Designing a minibinder against the toxin RelE

A glutamate, flanked by an isoleucine and a valine, sits on a helix of our target, the addiction module toxin RelE. Facing it is a 77-residue binder with two contacting helices. All structures and binding outcomes here come from a computer model, not from measurement.

Target sequence: MREIDITEECLEFIDKQDDRVSLKFFQLIEVIGEIKIVNSNFLKKLQSTQFYELRIKAGNEYRIVIFAIDHLNFAECTKAVCLCGFQKKGTKDYKKVIKQAERILEDYQKEK

Starting binder: MEEDEDDEMDEELREIFRKVVEKKLPERIEEFKEAVKKGDERKARIYIRLVFNMYYVIFNNPKDAKYEVLKLKKSVQ

Folding the sequences together gives this model.
Amino acid sequence: MREIDITEECLEFIDKQDDRVSLKFFQLIEVIGEIKIVNSNFLKKLQSTQFYELRIKAGNEYRIVIFAIDHLNFAECTKAVCLCGFQKKGTKDYKKVIKQAERILEDYQKEK
Amino acid sequence: MEEDEDDEMDEELREIFRKVVEKKLPERIEEFKEAVKKGDERKARIYIRLVFNMYYVIFNNPKDAKYEVLKLKKSVQ
């Protein structure tokens, strides 16, 4: 069992999306909070970064950047936070998204 | 075949989520109430959306789920 927090930035992104995206997002965060081993169709490690991505398909493809707070391995973590999201359009340069996620994480950790 | 994978993923998600609903709905309702008492607006927004999605699955009807959420919100005013 794992607690999943959501930043204001992530909630704001989700609020801008169609209802289907929002419904899937909230279903997914409950699922990844309850099962130890999460299918890579739902959640995947972003290689060479400290983050995971939650994967949402609802017509278009969406991604939510997640940080595992108390353990590097998501299967062992008990607390995680959704930092920000974006719509994946073709080939995406993740460098900007990762920098955004890092800034949001810094702010999140300061607010504790 | 390609679209079939999306439908299979949706059904897998929904099936796992149904099991979560059976276990967690009362807990999420209490967490919402507690967040409102503490004035934790962000957490209250998170929990009420989780509750809505659980009611959505239970009733298989967005209008019924919305009605139940409104009843819950009124109960904590």

Every change is made in the binder, and the partners it touches belong to the target. Each design is compared with the reference, the best binder so far.

1. Problem: Binder Asp10, in a loop, forms a salt bridge with target Lys24. What does aspartate 10 to glutamate do to affinity? Solution: Predicted affinity holds steady. The longer acid keeps the bridge, and we keep the starting reference.

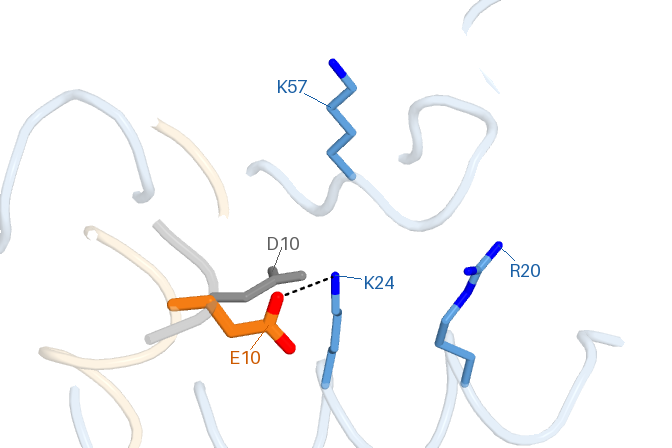
Aspartate 10 to glutamate near target Lys24, with the old side chain gray, the new one orange and target residues blue. Each close-up shows one of several predicted models, with close polar atoms joined by dashes; the description keeps to bonds found in a majority of the models.

2. Problem: Phe17, on the first helix, lies against target Gln27 and Glu30. Does phenylalanine 17 to tyrosine improve binding? Solution: Yes, predicted binding rises, and this becomes the reference. Tyr17 also reaches Val31, while binder Asn53 gains a hydrogen bond to the backbone of target Leu23. A ring with a polar tip probably suits this partly polar patch.

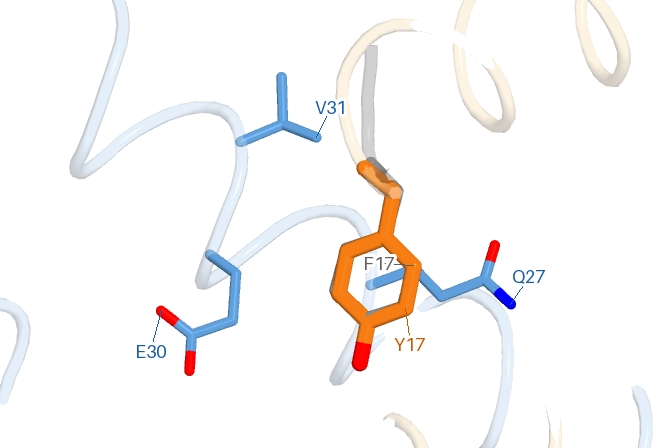
Phenylalanine 17 to tyrosine, with target Gln27, Glu30 and Val31.

3. Problem: Loop residue Asp6 grazes target Lys57. Does aspartate 6 to phenylalanine favor binding or disfavor it? Solution: Neither, the model suggests. The ring rests on Lys57 without evident benefit, and the change is dropped.

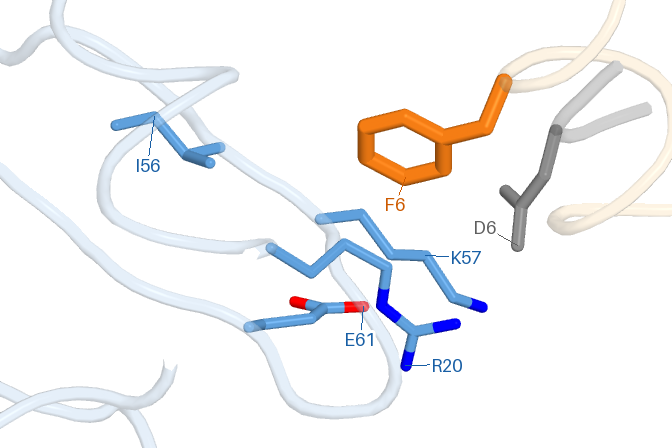
Aspartate 6 to phenylalanine, near target Arg20 and Lys57.

4. Problem: Asp10 pairs with target Lys24, and first-helix Leu13 touches Leu28 and Val31. Second-helix Arg42 bridges to Asp5, hydrogen-bonds to the Ile6 backbone and touches Thr7 and Glu8. How does the binder compare after aspartate 10 to serine, leucine 13 to proline and arginine 42 to alanine? Solution: It is predicted to bind worse. Ser10 and Ala42 have no stable partners, and Pro13 shifts to Phe42. Lost contacts or a proline-strained helix could be responsible.

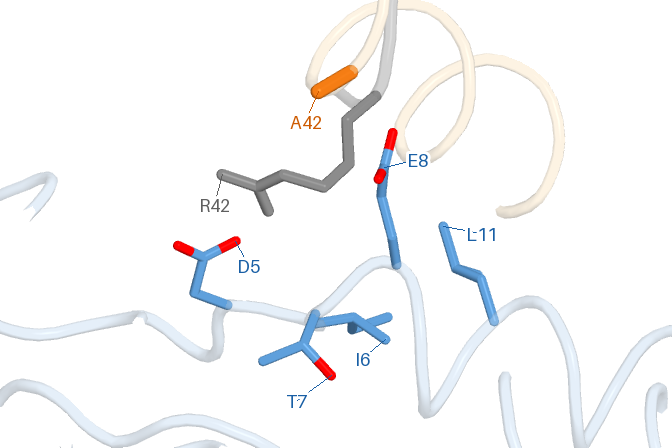
Arginine 42 to alanine, with target Asp5, Ile6 and Glu8.

5. Problem: On the second helix, Arg42 pairs with target Asp5, Arg49 engages Asp15, Ser22 and Phe26, and Val57 has no steady partner. What do arginine 42 to leucine, arginine 49 to glutamate and valine 57 to arginine do to the complex? Solution: Its computed strength hardly moves. Leu42 touches Glu8, Arg57 stays free, and Glu49 keeps Phe26 despite the like charge of Asp15. Both salt bridges seem dispensable in this combination, which we set aside.

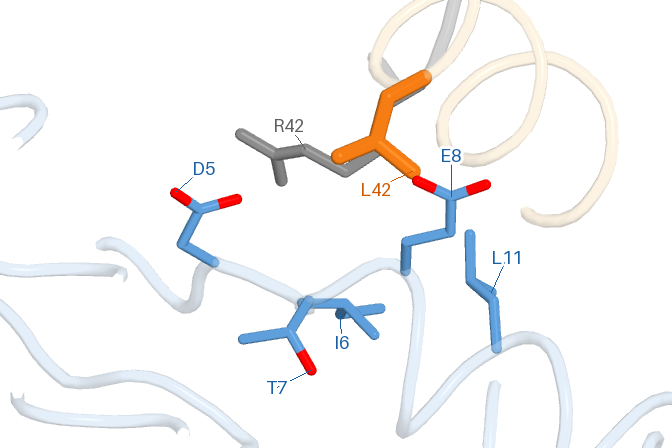
Arginine 42 to leucine, with target Asp5, Glu8 and Leu11.

6. Problem: Leu13 touches target Leu28 and Val31, while second-helix Arg45 bridges to Glu8 and Asp15, and Tyr56 covers Leu23. With leucine 13 to aspartate, arginine 45 to aspartate and tyrosine 56 to serine, does the binder hold differently? Solution: Yes, it loses hold in the model. Asp13 meets only Phe42, Asp45 sits near Asp15, and Ser56 leaves Leu23. Repulsion and lost hydrophobic contact may both contribute.

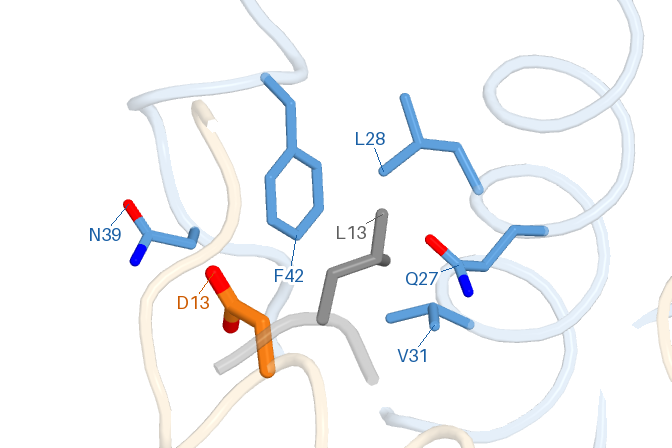
Leucine 13 to aspartate, with target Leu28, Val31 and Phe42.

7. Problem: Tyr17, first-helix Arg28 and second-helix Leu50 all contact target Glu30, the arginine through a salt bridge. What do tyrosine 17 to phenylalanine, arginine 28 to methionine and leucine 50 to isoleucine do to affinity? Solution: They lower predicted affinity sharply. Phe17 retains its partners, but Met28 only brushes Glu30 and Ile50 loses target Phe26. Undoing the tyrosine and breaking the bridge are both plausible causes.

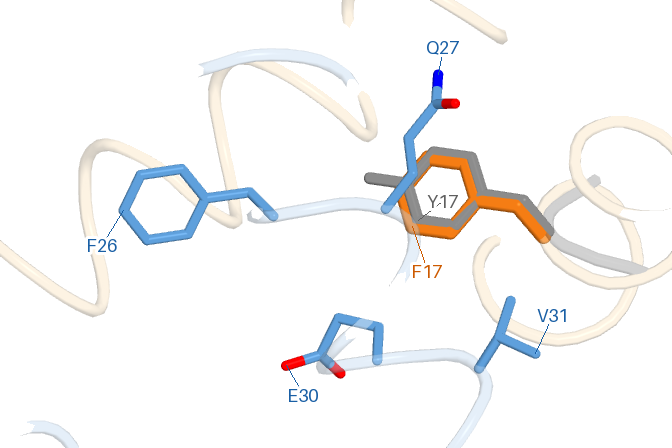
Tyrosine 17 to phenylalanine, with target Gln27, Glu30 and Val31.

8. Problem: First-helix Ile16 leans on target Val31. Does isoleucine 16 to threonine improve binding? Solution: No, predicted binding stays about level. Threonine, similarly branched, preserves the contact, and the reference stands.

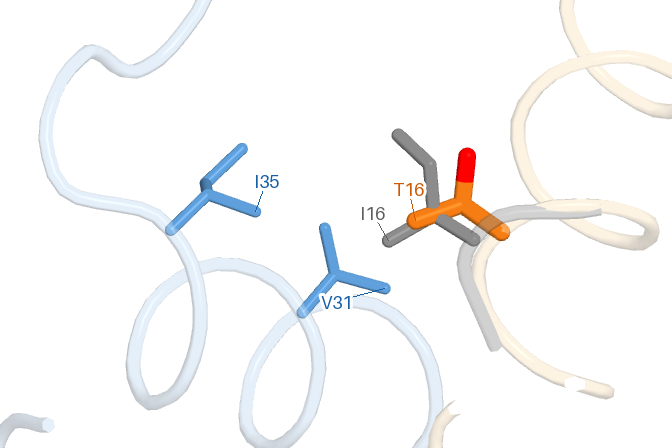
Isoleucine 16 to threonine, with target Val31 and Ile35.

9. Problem: Arg28 pairs with target Glu30. Does arginine 28 to phenylalanine favor binding or disfavor it? Solution: The prediction disfavors it strongly. The ring touches Glu30 but cannot balance its charge, and binder Lys43 loses its bridges to target Glu3 and Asp5. This lone change suggests that position 28 needs its positive charge.

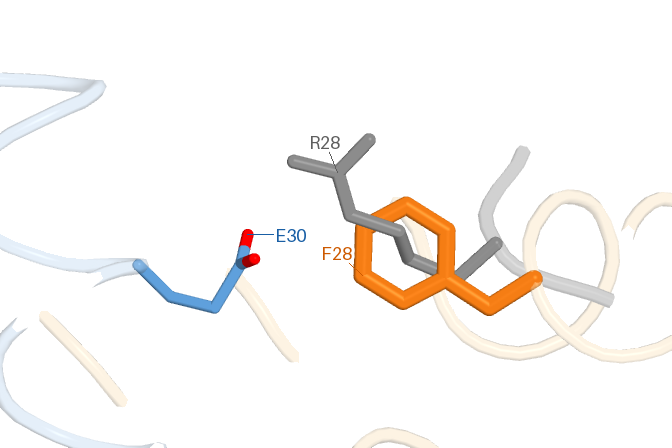
Arginine 28 to phenylalanine, with target Glu30.

10. Problem: Arg45 bridges to target Glu8 and Asp15. How does the binder compare after arginine 45 to tyrosine? Solution: It is expected to bind comparably, so the reference stays. Tyr45 packs against Leu11 and hydrogen-bonds to Asp15, perhaps making up for the lost bridges.

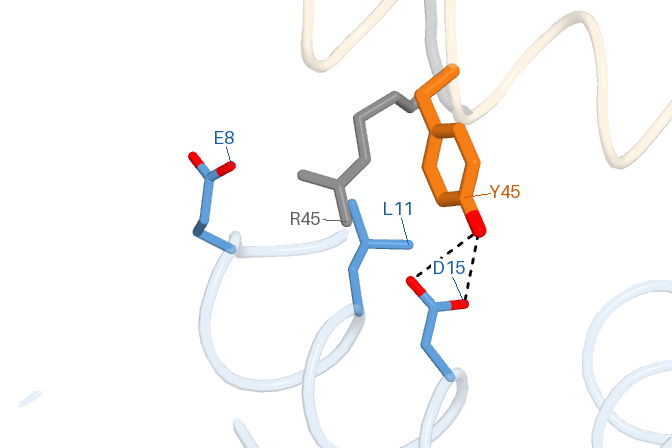
Arginine 45 to tyrosine, with target Glu8, Leu11 and Asp15.

11. Problem: Asp6 makes only glancing contact with target Lys57. What does aspartate 6 to tyrosine do to the complex? Solution: Nothing notable to its predicted strength. Like phenylalanine, tyrosine settles on Lys57 and is not retained.

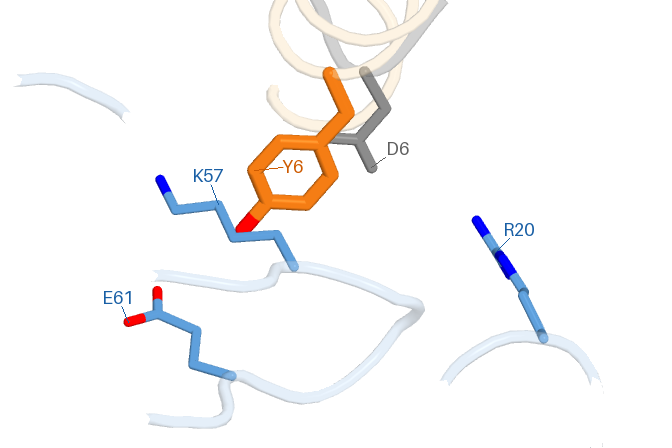
Aspartate 6 to tyrosine, near target Lys57 and Glu61.

12. Problem: Loop residue Met9 touches target Phe42, Tyr17 spans Gln27, Glu30 and Val31, and second-helix Lys43 pairs with Glu3 and Asp5. With methionine 9 to phenylalanine, tyrosine 17 to lysine and lysine 43 to arginine, does the binder hold differently? Solution: Yes, its modelled hold is far weaker. Phe9 and Arg43 keep those partners, whereas Lys17 retains only Gln27. The missing ring is a likely, though unisolated, cause.

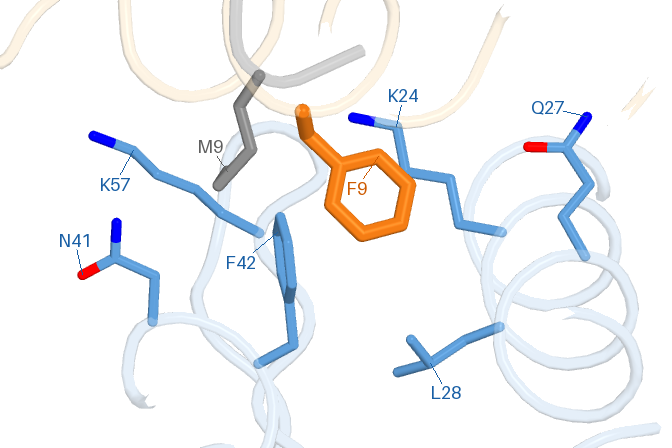
Methionine 9 to phenylalanine, near target Leu28 and Phe42.

13. Problem: Leu13 touches target Leu28 and Val31, Arg49 engages Asp15, Ser22 and Phe26, and Leu50 lies against Phe26 and Glu30. What do leucine 13 to valine, arginine 49 to histidine and leucine 50 to proline do to affinity? Solution: Computed affinity falls steeply. Val13 trades Val31 for Phe42, His49 keeps only Phe26, and Pro50 only Glu30. Proline may distort the second helix, though the three effects cannot be separated.

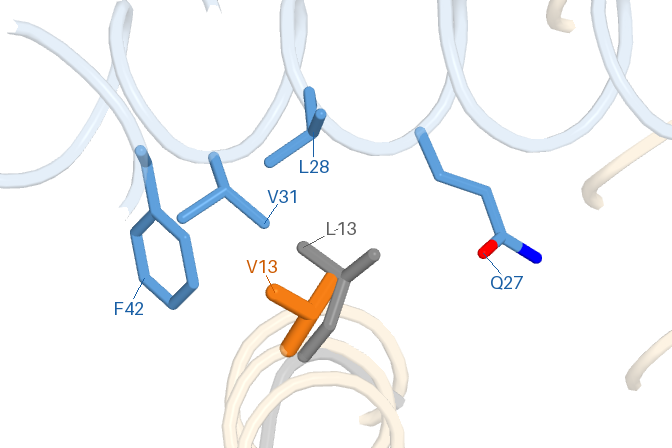
Leucine 13 to valine, with target Leu28, Val31 and Phe42.

14. Problem: First-helix Glu12 has no steady partner, Tyr17 spans target Gln27, Glu30 and Val31, and Arg45 bridges to Glu8 and Asp15. Do glutamate 12 to serine, tyrosine 17 to asparagine and arginine 45 to histidine improve binding? Solution: No, predicted binding is much worse. Ser12 stays free, Asn17 reaches only Gln27, and His45 touches Leu11 and hydrogen-bonds to Asp15. Since tyrosine was tolerated at 45 with similar contacts, suspicion again falls on position 17.

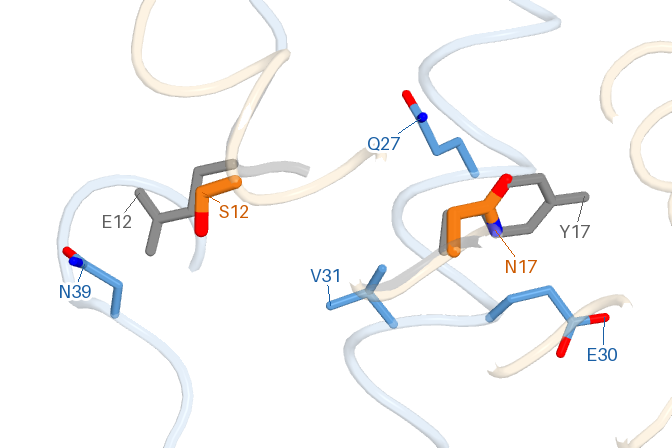
Tyrosine 17 to asparagine and glutamate 12 to serine, with target Gln27, Glu30 and Val31.

15. Problem: Along the first helix, Leu13 touches target Leu28 and Val31, Ile16 touches Val31, and Lys24 grazes Glu34. Do leucine 13 to phenylalanine, isoleucine 16 to leucine and lysine 24 to arginine favor binding? Solution: They appear neutral in the model and are dropped. Phe13 adds Gln27 and Phe42, Leu16 keeps Val31, and Arg24 bridges to Glu34. Losses elsewhere, including binder Asn53's hydrogen bond, may offset these gains.

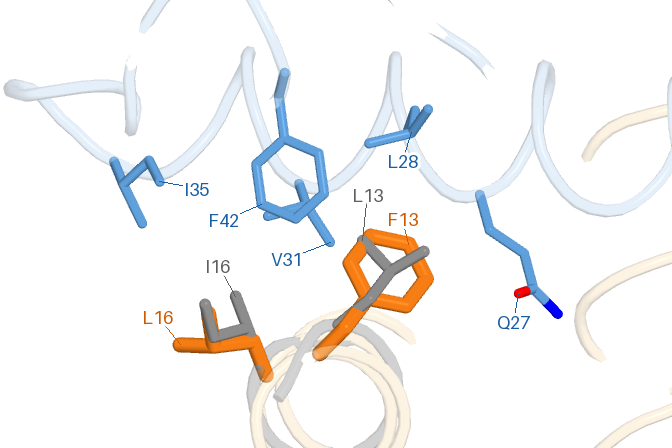
Leucine 13 to phenylalanine and isoleucine 16 to leucine, with target Leu28, Val31 and Phe42.

16. Problem: First-helix Val20 rests on target Glu30 and Glu34. How does the binder compare after valine 20 to isoleucine? Solution: Predicted binding is similar. Ile20 also reaches Val31, apparently adding little, so valine stays.

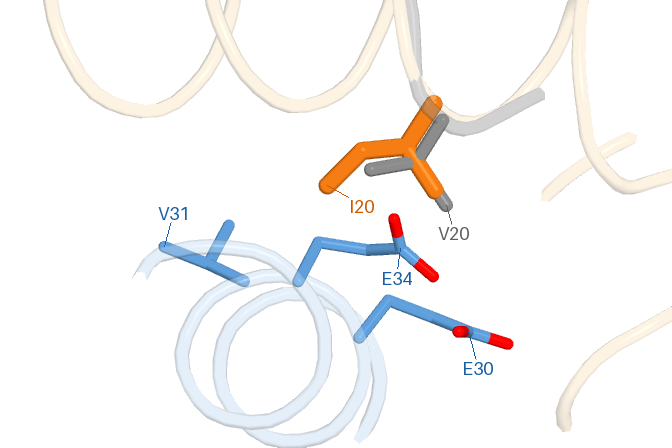
Valine 20 to isoleucine, with target Glu30, Val31 and Glu34.

17. Problem: Asp6 grazes target Lys57, Leu13 touches Leu28 and Val31, and second-helix Asn53 touches Leu23 and hydrogen-bonds to its backbone. What do aspartate 6 to phenylalanine, leucine 13 to histidine and asparagine 53 to alanine do to the complex? Solution: They are predicted to strengthen it, and all three are kept. Phe6 now lies on target Lys24, His13 meets Val31 and Phe42, and Ala53 skims Leu23, Phe26 and Gln27. Binder Ile16 gains Ile35, and Arg45 gains Leu11. A small residue at 53 may let the helices settle differently, but no single change can take the credit.

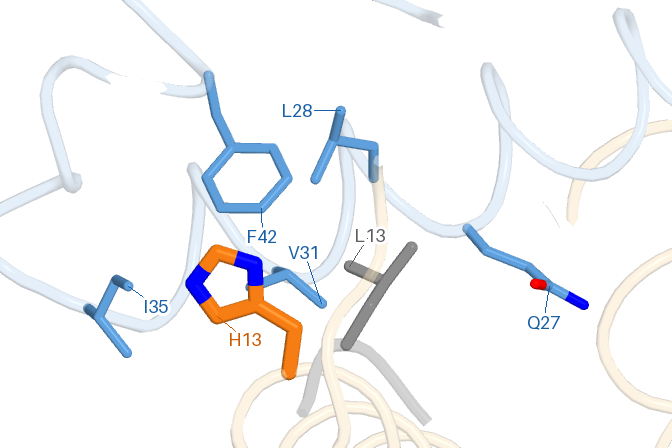
Leucine 13 to histidine, with target Val31, Ile35 and Phe42.

Design 17, carrying Phe6, His13, Tyr17 and Ala53, is the best overall. It is predicted to bind far better than the start, with a confidently modelled interface.

Final binder: MEEDEFDEMDEEHREIYRKVVEKKLPERIEEFKEAVKKGDERKARIYIRLVFAMYYVIFNNPKDAKYEVLKLKKSVQ

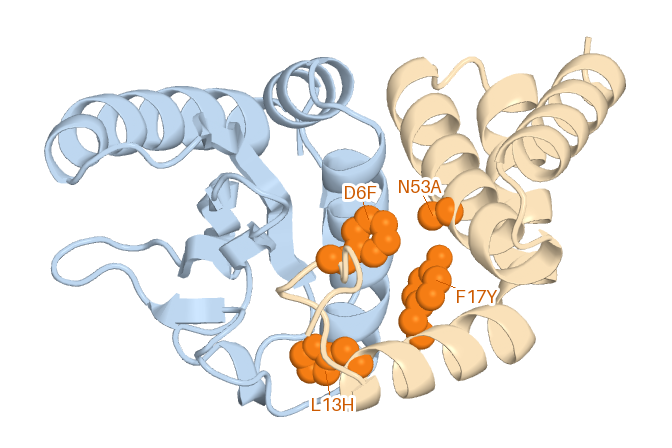
The final complex, with the target pale blue, the binder pale orange and changed side chains as orange spheres.

What does RelE want from a binder? The predictions favor surrounding target Glu30 with a positive charge at binder position 28 and an aromatic ring at 17, preferably tyrosine, which also spans Gln27 and Val31. They are consistent with keeping leucine at 50 against target Phe26, and they favor Phe6, His13 and Ala53 as a set. Binder positions 16, 20 and 45 accept some variation, and the arginines at 42 and 49 seem less critical than Arg28. The predictions argue against uncharged residues at 28 and, less directly, against removing the ring at 17, putting proline in either helix, or placing aspartate against the hydrophobic patch at target Leu28 and Val31.